# Mutations in a minibinder against an Oceanospirillales cytochrome c domain-containing protein

The starting design was a 63-residue minibinder that sat against the cytochrome c domain-containing protein through two helices and a C-terminal loop. All structures and binding outcomes here were computed, not measured.

Target sequence: MLRKATVLLLAISLLQACSDQFDPWRQDSDTGRWYSKEQVELGAKVYQANCAVCHGSNAEATPEWIKPDANGLYPPPPLNGTAHAWHHPFPILKKTIEEGSAGRMPAWKGKLSEQEVESVIAWFQSLWPDRGYQLWQQRHKK

Starting design: QRVRLSRQQYRRMMRLARNVGVDYELYQRFMEEYERNGEVDDEVFVEMLEALDRLLEPRYDPI

Predicted complex (target, then binder):
Amino acid sequence: MLRKATVLLLAISLLQACSDQFDPWRQDSDTGRWYSKEQVELGAKVYQANCAVCHGSNAEATPEWIKPDANGLYPPPPLNGTAHAWHHPFPILKKTIEEGSAGRMPAWKGKLSEQEVESVIAWFQSLWPDRGYQLWQQRHKK
Amino acid sequence: QRVRLSRQQYRRMMRLARNVGVDYELYQRFMEEYERNGEVDDEVFVEMLEALDRLLEPRYDPI
């Protein structure tokens, strides 16, 4: 009886430990990238409901996104793999969504779950050309 | 390898390239390759992304 209970507790602990780590080099069998198809699908819904109003429905931003406004604040940047966002490793992308930035990007921690935040990242990265995605992977320690 | 871009991705990259002053020969090559069939050589794409990033750094606060 004690042996069966001990094995169950160890199995639960191993499952929890495995779920806590992000690996940018992971290759999902369906996408070939770190994310699953299900994360892309959830991310699309969450993005359109919460992010598209600022970043554009195709994560394209505005043409003038590098020009600050009268208060010195920048418009939302593109997330579609054409500039900037590709050089931020996953922890920075996630932290930026969770904490926001002063003046323009709201903090999403407590409003979106961790699963929803990660799924949004999966969705906009799904727009990235493979070569841009590979450059992004190289921003992480191997 | 070739990198395929949507028309919208291409137009955003080209507008940014003009605004930050990417080297003329790189700009021309990127444009000429894309206008053929919506694709750009892998190394030209990397060179453009890195040039855009380098030229943005002194001007833009990241997200």

On binder helix 1, Gln9 and Arg12 hydrogen-bonded to the target backbone, Gln9 at Asn80 and Leu127, and Arg12 at Glu60 and Ala61. Binder helix 3 lay along target Trp86, His87, Arg131 and Leu135, while the loop reached target Trp65, Tyr74 and His84. Each set of binder mutations was made in, and compared with, the best design so far, called the working design.

## Design 1: p.Arg4Met, p.Arg12His

By the model's reckoning, the p.Arg4Met and p.Arg12His variant was a far weaker binder than the starting design. His12 rested on target Pro78, giving up the arginine's hydrogen bonds to the backbone of target Glu60 and Ala61, perhaps for lack of reach. Position 4 only grazed target Pro129 in either form.

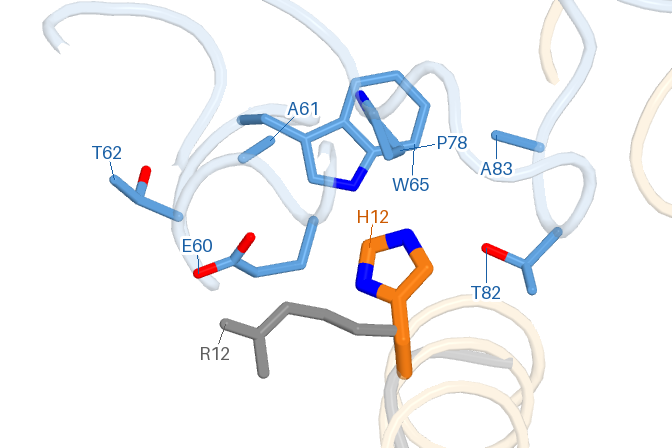
Mutation p.Arg12His near target Glu60, Ala61 and Pro78, with the old side chain gray, the new one orange and target residues blue. The close-ups each come from a single predicted structure, whose polar contacts are dashed; the text follows the consensus of the predictions, so the two can differ.

## Design 2: p.Arg15His, p.Leu56Phe

Together, p.Arg15His and p.Leu56Phe increased predicted affinity. His15 traded a salt bridge with target Glu64 for a hydrogen bond to the target Pro63 backbone and contact with Ile66. Phe56 kept the leucine's contacts with target Trp65 and Ile66 and added Tyr74 and His84, plausibly because a broad ring suits this aromatic patch. This became the working design.

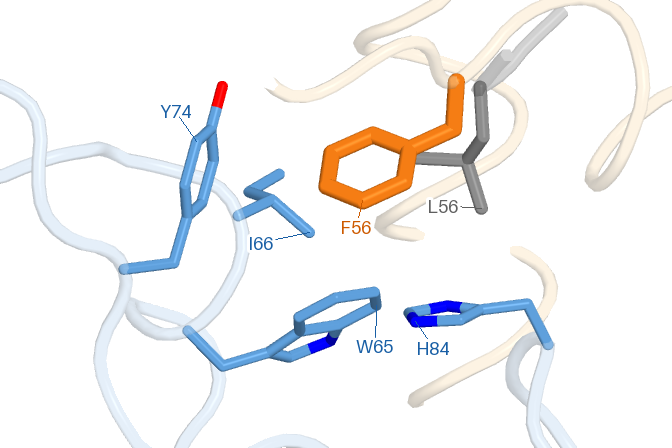
Mutation p.Leu56Phe among target Trp65, Ile66, Tyr74 and His84.

## Design 3: p.Gln8Gly, p.His15Met, p.Glu50Trp

The p.Gln8Gly, p.His15Met and p.Glu50Trp variant was predicted to be a much worse binder and could not be placed reliably. Methionine cannot reproduce the hydrogen bond from His15 to target Pro63, and glycine, replacing a contact with target Glu60, may have loosened helix 1. Glu50 had only brushed target Trp86.

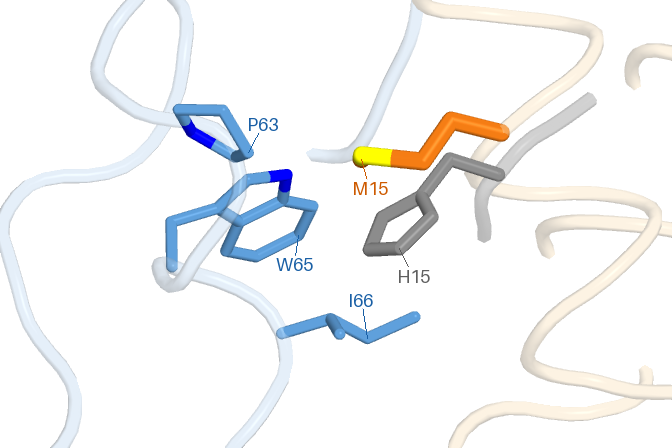
Mutation p.His15Met near target Pro63, Trp65 and Ile66.

## Design 4: p.Gln9Arg, p.Asn19Met

With p.Gln9Arg and p.Asn19Met, modelled binding was far weaker, and no dependable pose emerged. The Gln9 amide had bonded to the backbone of target Asn80 and Leu127, an arrangement that a longer, charged arginine may not fit. Asn19 had rested against target Ile66.

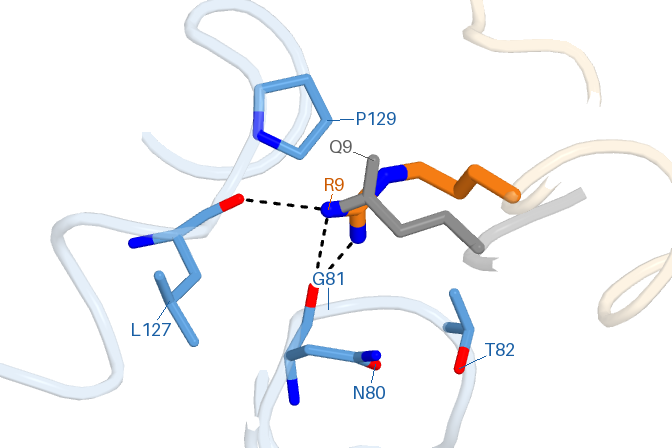
Mutation p.Gln9Arg near target Asn80, Thr82 and Leu127.

## Design 5: p.Arg12Gln, p.Leu49Met, p.Asp61Gln

Combining p.Arg12Gln, p.Leu49Met and p.Asp61Gln raised predicted affinity. Gln12 kept the bond to the target Glu60 backbone and added one to Asn80, as suits an amide that both donates and accepts. Flexible Met49 reached target Leu135 as well as Trp86. These gains apparently outweighed the loss of hydrogen bonds from binder Asp61 to target His84 and His88. All three mutations were carried forward.

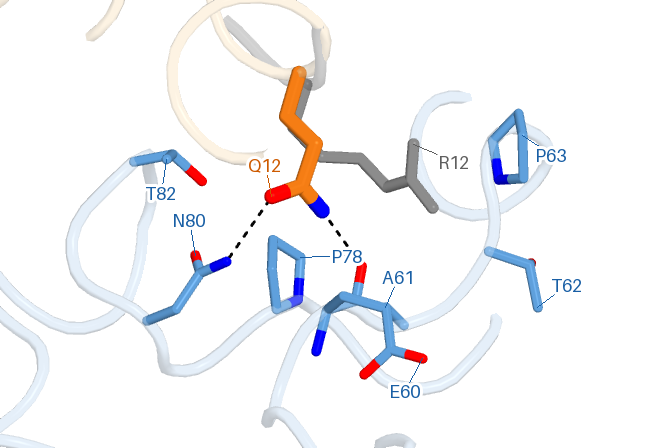
Mutation p.Arg12Gln near target Glu60, Asn80 and Thr82.

## Design 6: p.Phe56Tyr, p.Arg59Glu, p.Tyr60Asn

The p.Phe56Tyr, p.Arg59Glu and p.Tyr60Asn combination was predicted to be roughly neutral and was not retained. Tyr56 stayed against target Trp65 and gained a hydrogen bond to the Ile66 backbone. That may have offset losing the Arg59 backbone bond to target Tyr74 and the packing of Tyr60 against target Trp65, Pro77 and His84.

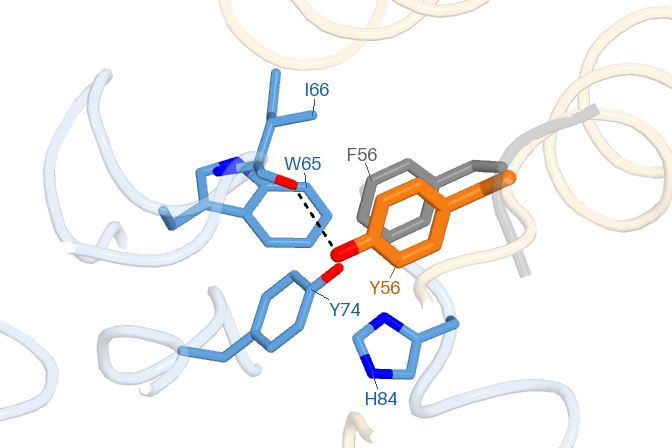
Mutation p.Phe56Tyr among target Trp65, Ile66, Tyr74 and His84.

## Design 7: p.Val46Trp, p.Met49Val, p.Asp53Trp

The model rated the p.Val46Trp, p.Met49Val and p.Asp53Trp variant a far weaker binder, with no credible placement. The original helix 3 residues had fitted against target Trp86, Arg131 and Leu135, with Asp53 bonding to His87 and Arg139. Two bulky indoles flanking a shortened side chain probably spoiled that fit.

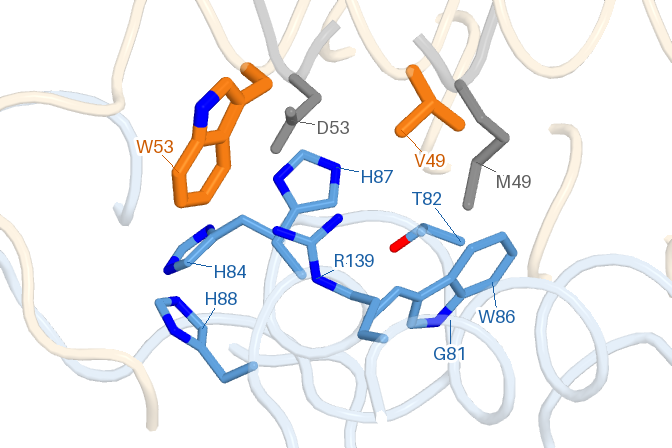
Mutations p.Asp53Trp and p.Met49Val near target Trp86, His87 and Arg139.

## Design 8: p.His15Arg, p.Asn19Glu, p.Glu57Gly

Introducing p.His15Arg, p.Asn19Glu and p.Glu57Gly decreased computed affinity. Arg15 preserved the bond to the target Pro63 backbone, and Glu19 added contact with target Lys67. The clearest loss was in the loop, where Gly57 gave up a hydrogen bond to target His84 and packing against His87. Glycine's flexibility may have added to the cost.

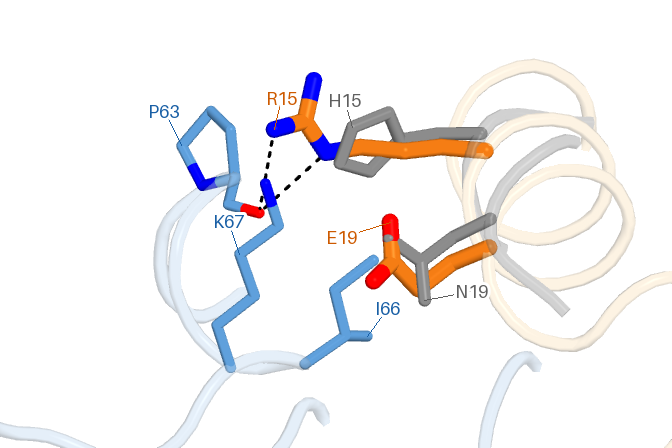
Mutations p.His15Arg and p.Asn19Glu near target Pro63, Ile66 and Lys67.

## Design 9: p.Asn19Asp, p.Asp53Ala, p.Tyr60Trp

The p.Asn19Asp, p.Asp53Ala and p.Tyr60Trp variant was expected to be a worse binder. Ala53 lost the bonds to target His87 and Arg139 and no longer covered Trp86, probably being too small. Trp60 left target Trp65, Tyr74 and Pro77, lying against His84 and His87. Asp19 still touched target Ile66.

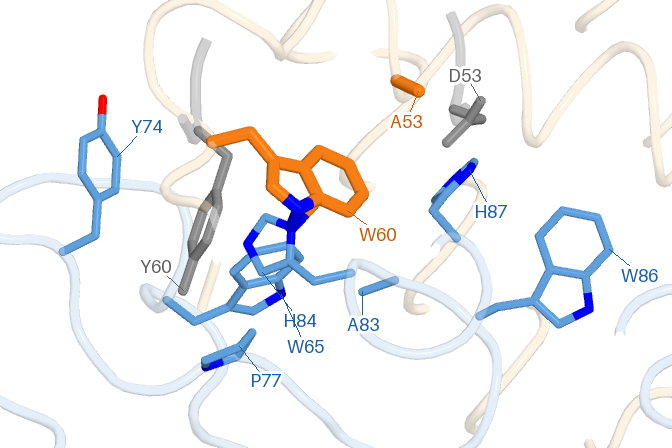
Mutations p.Tyr60Trp and p.Asp53Ala near target Tyr74, His84, Trp86 and His87.

## Design 10: p.Arg2Thr, p.Asp53Tyr, p.Glu57Ser

By the model's estimate, the p.Arg2Thr, p.Asp53Tyr and p.Glu57Ser variant was a stronger binder. Tyr53 packed against target Trp86, His87 and Arg139, ring-bearing and cationic neighbours that generally suit an aromatic side chain. Binder Glu50 took over the salt bridge to Arg139. Ser57 lost the bond to target His84, and position 2 remained without stable contact. Tyr53 was the likeliest contributor, though it was not tested alone. This became the working design.

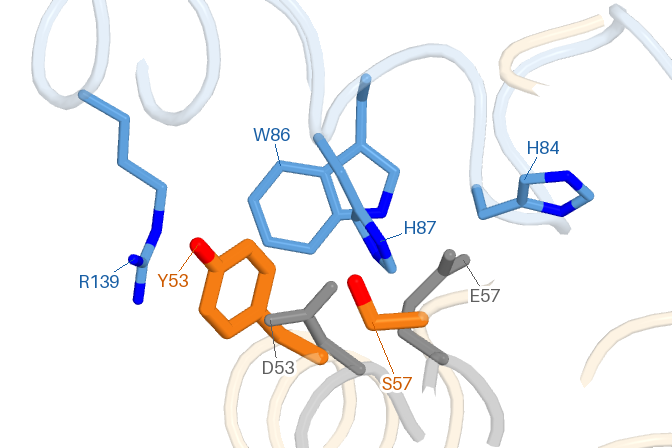
Mutations p.Asp53Tyr and p.Glu57Ser near target His84, Trp86, His87 and Arg139.

## Design 11: p.His15Tyr, p.Leu16Val, p.Gln61His

The p.His15Tyr, p.Leu16Val and p.Gln61His mutations lowered predicted affinity. Tyr15 and Val16 largely preserved their predecessors' contacts with target Pro63, Ile66 and Trp65. His61 gained packing but lost the hydrogen bond that Gln61 had by then formed to the target Tyr74 backbone. The salt bridge from binder Glu50 to target Arg139 also disappeared, and either loss may have mattered.

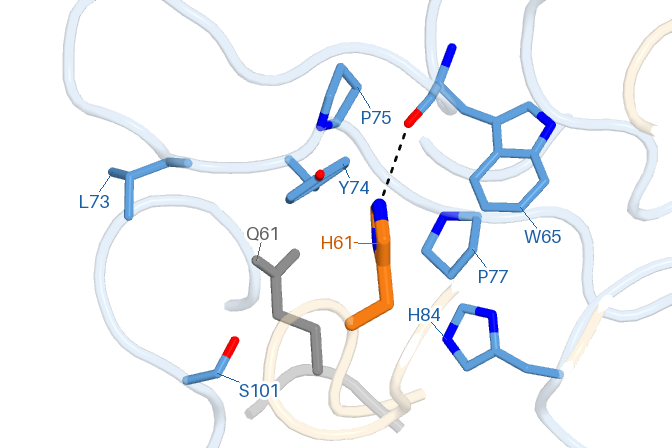
Mutation p.Gln61His near target Trp65, Tyr74, Pro77 and His84.

## Design 12: p.Gln9Leu, p.Met49His, p.Tyr60Pro

The p.Gln9Leu, p.Met49His and p.Tyr60Pro variant was predicted to bind much less well. Leu9 still lay against target Thr82, but its hydrocarbon side chain could not bond to the Asn80 and Leu127 backbone. The more polar His49 lost target Leu135. Tyr60 had made little contact, yet proline may have reshaped the loop, since binder Phe56 and Pro58 both left target Tyr74.

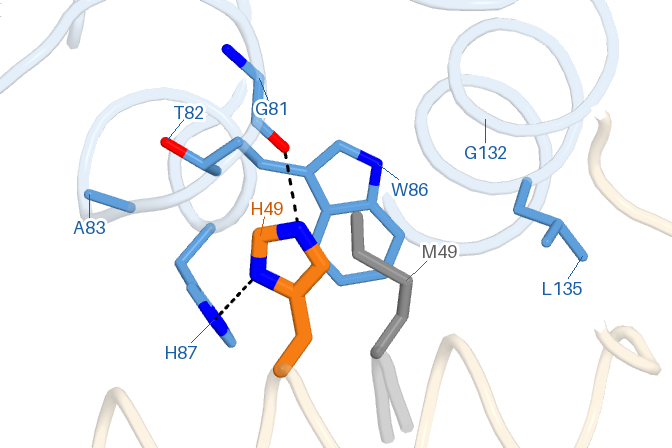
Mutation p.Met49His near target Trp86 and Leu135.

## Design 13: p.Gln12Asn, p.Met13Asp, p.Glu50Ala

In the model, p.Gln12Asn, p.Met13Asp and p.Glu50Ala gave a far weaker binder with no reliable pose. The mutations shortened the amide linking target Glu60 and Asn80, put a charge where methionine had covered target Thr82, and removed the acid paired with target Arg139. Their separate effects could not be resolved.

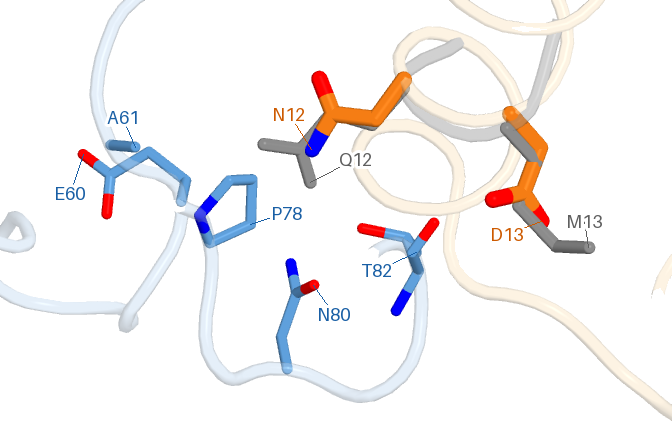
Mutations p.Gln12Asn and p.Met13Asp, laid onto the earlier pose, near target Glu60, Asn80 and Thr82.

## Design 14: p.His15Ile, p.Asn19Tyr, p.Pro62Tyr

Predicted affinity fell with p.His15Ile, p.Asn19Tyr and p.Pro62Tyr. Nonpolar Ile15 lost the bond to target Pro63, while Tyr19 kept contact with target Ile66. Tyr62 hydrogen-bonded to target His88 but abandoned Ile92 and Thr96, a largely nonpolar surface that compact proline may fit better.

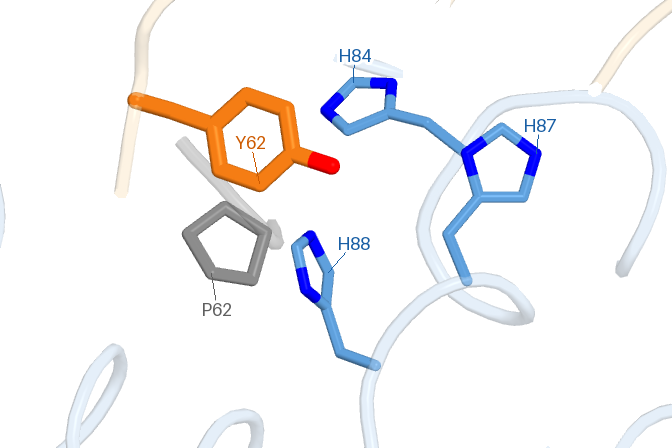
Mutation p.Pro62Tyr near target His84, His87 and His88, with the old binder laid onto the new pose.

## Design 15: p.Val46Ile, p.Tyr53Asn

The p.Val46Ile and p.Tyr53Asn variant was modelled as a poorer binder. Asn53 touched only target His87, losing the ring's contacts with Trp86 and Arg139, and Ile46 kept target Leu135 but lost Arg131. Thinner packing along helix 3 was the likely cause.

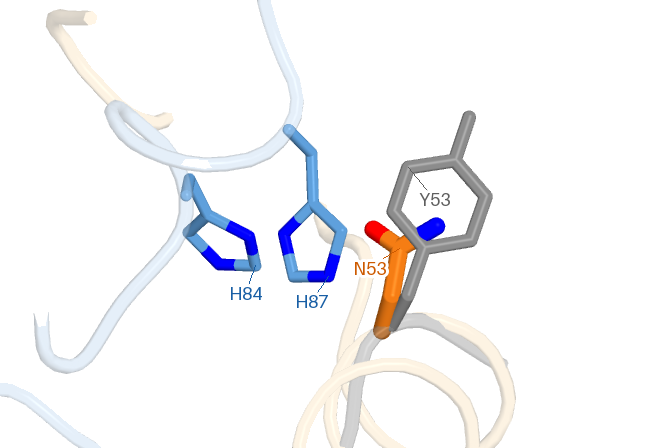
Mutation p.Tyr53Asn near target His84 and His87, with the old binder laid onto the new pose.

## Design 16: p.Arg59Leu, p.Ile63Asn

By the model's reckoning, p.Arg59Leu with p.Ile63Asn bound far more weakly, and the pose shifted. Position 59 had no lasting contact before or after. Ile63 had packed against target Leu79, Thr96 and Ile97, whereas polar Asn63 held none of them, suggesting that a hydrophobic anchor had been released.

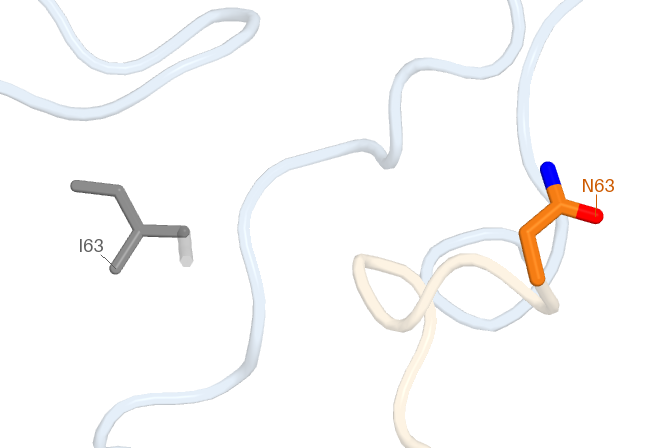
Mutation p.Ile63Asn, with the old binder laid onto the new pose and no target residue near enough to draw.

## Design 17: p.Gln12Asn, p.Glu50Val, p.Gln61Trp

The p.Gln12Asn, p.Glu50Val and p.Gln61Trp mutations sharply reduced predicted affinity. Asn12 retained the hydrogen bonds to target Glu60 and Asn80, so the clearer losses lay elsewhere. Val50 could not pair with target Arg139. Trp61 spread over target Tyr74 through Pro77 but forfeited the bonds to Tyr74 and His84, which the added surface apparently did not repay.

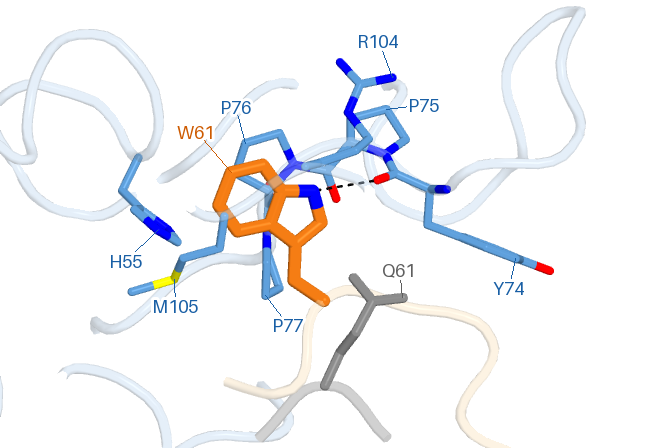
Mutation p.Gln61Trp near target Tyr74, Pro75, Pro76, Pro77 and Arg104.

## Design 18: p.Gln9Asn, p.Gln12Arg

The p.Gln9Asn and p.Gln12Arg variant was expected to be a much worse binder. Asn9 touched target Thr82 but no longer bonded to the Asn80 and Leu127 backbone, suggesting that an amide one carbon shorter could not reach. Arg12 regained the backbone bond to target Ala61 but lost the bond to Asn80.

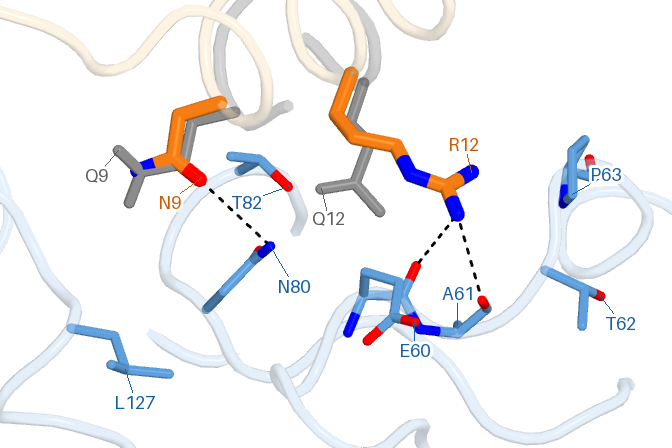
Mutations p.Gln12Arg and p.Gln9Asn near target Glu60, Ala61, Asn80, Thr82 and Leu127.

## Design 19: p.Gln9Arg, p.Glu50Gln, p.Tyr53Trp

The model judged the p.Gln9Arg, p.Glu50Gln and p.Tyr53Trp variant far weaker and found no trustworthy pose. Arginine again replaced the amide bonded to target Asn80 and Leu127, and Gln50 lacked the charge to pair with target Arg139. Tryptophan may have been too large for the tyrosine's place beside target Trp86 and His87.

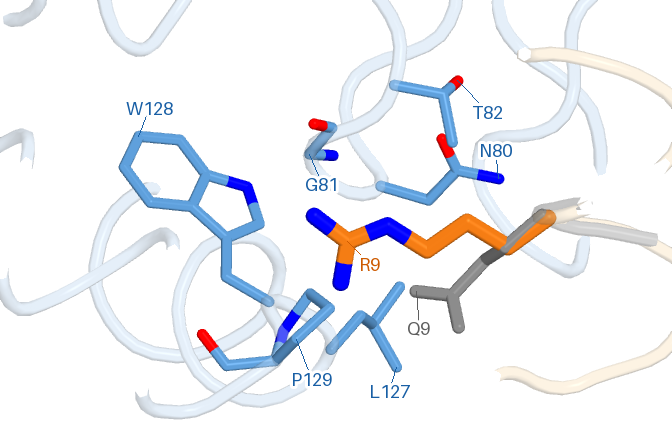
Mutation p.Gln9Arg, laid onto the earlier pose, near target Asn80, Thr82 and Leu127.

## The final design

Design 10 was the best overall, with a confidently modelled interface and far better predicted binding than the start. It carried p.Arg2Thr, p.Arg12Gln, p.Arg15His, p.Leu49Met, p.Asp53Tyr, p.Leu56Phe, p.Glu57Ser and p.Asp61Gln.

Final sequence: QTVRLSRQQYRQMMHLARNVGVDYELYQRFMEEYERNGEVDDEVFVEMMEALYRLFSPRYQPI

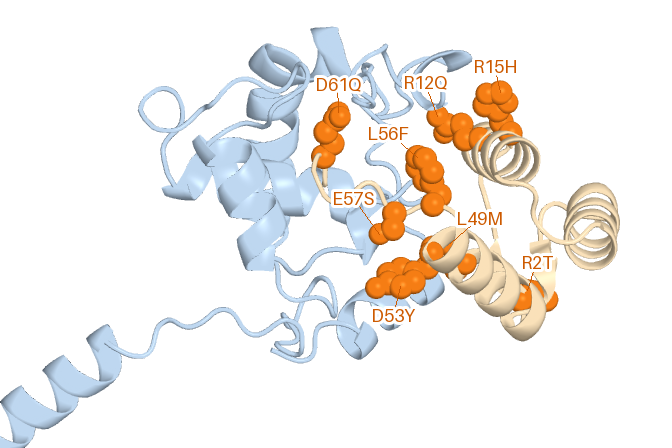
The final complex, with the target pale blue, the binder pale orange and side chains that differ from the start as orange spheres.

## What the predictions favored

Because mutations came in groups, preferences at single positions remained inferences. On binder helix 1, the predictions favored hydrogen bonds to the target backbone: Gln9 to Asn80 and Leu127, Gln12 to Glu60, and His15 to Pro63. Every design that replaced Gln9 fared far worse, whether the substitute was longer, shorter or nonpolar.

On helix 3, they favored moderately sized hydrophobic residues, Val46 and Met49, against target Leu135, with Met49 also covering Trp86. Beside these, an acid at position 50 paired with target Arg139, and Tyr53 spanned target Trp86, His87 and Arg139.

In the loop, they favored phenylalanine, or possibly tyrosine, at position 56 near target Trp65 and His84, and Gln61 bonded to the target Tyr74 backbone. Nonpolar Pro62 and Ile63 covered the target surface around Leu79, Ile92, Thr96 and Ile97.

The changes to avoid, by these predictions, were replacing Gln9, removing the charge at position 50, making position 63 polar and adding bulk for its own sake. Every design that introduced tryptophan was predicted to bind less well.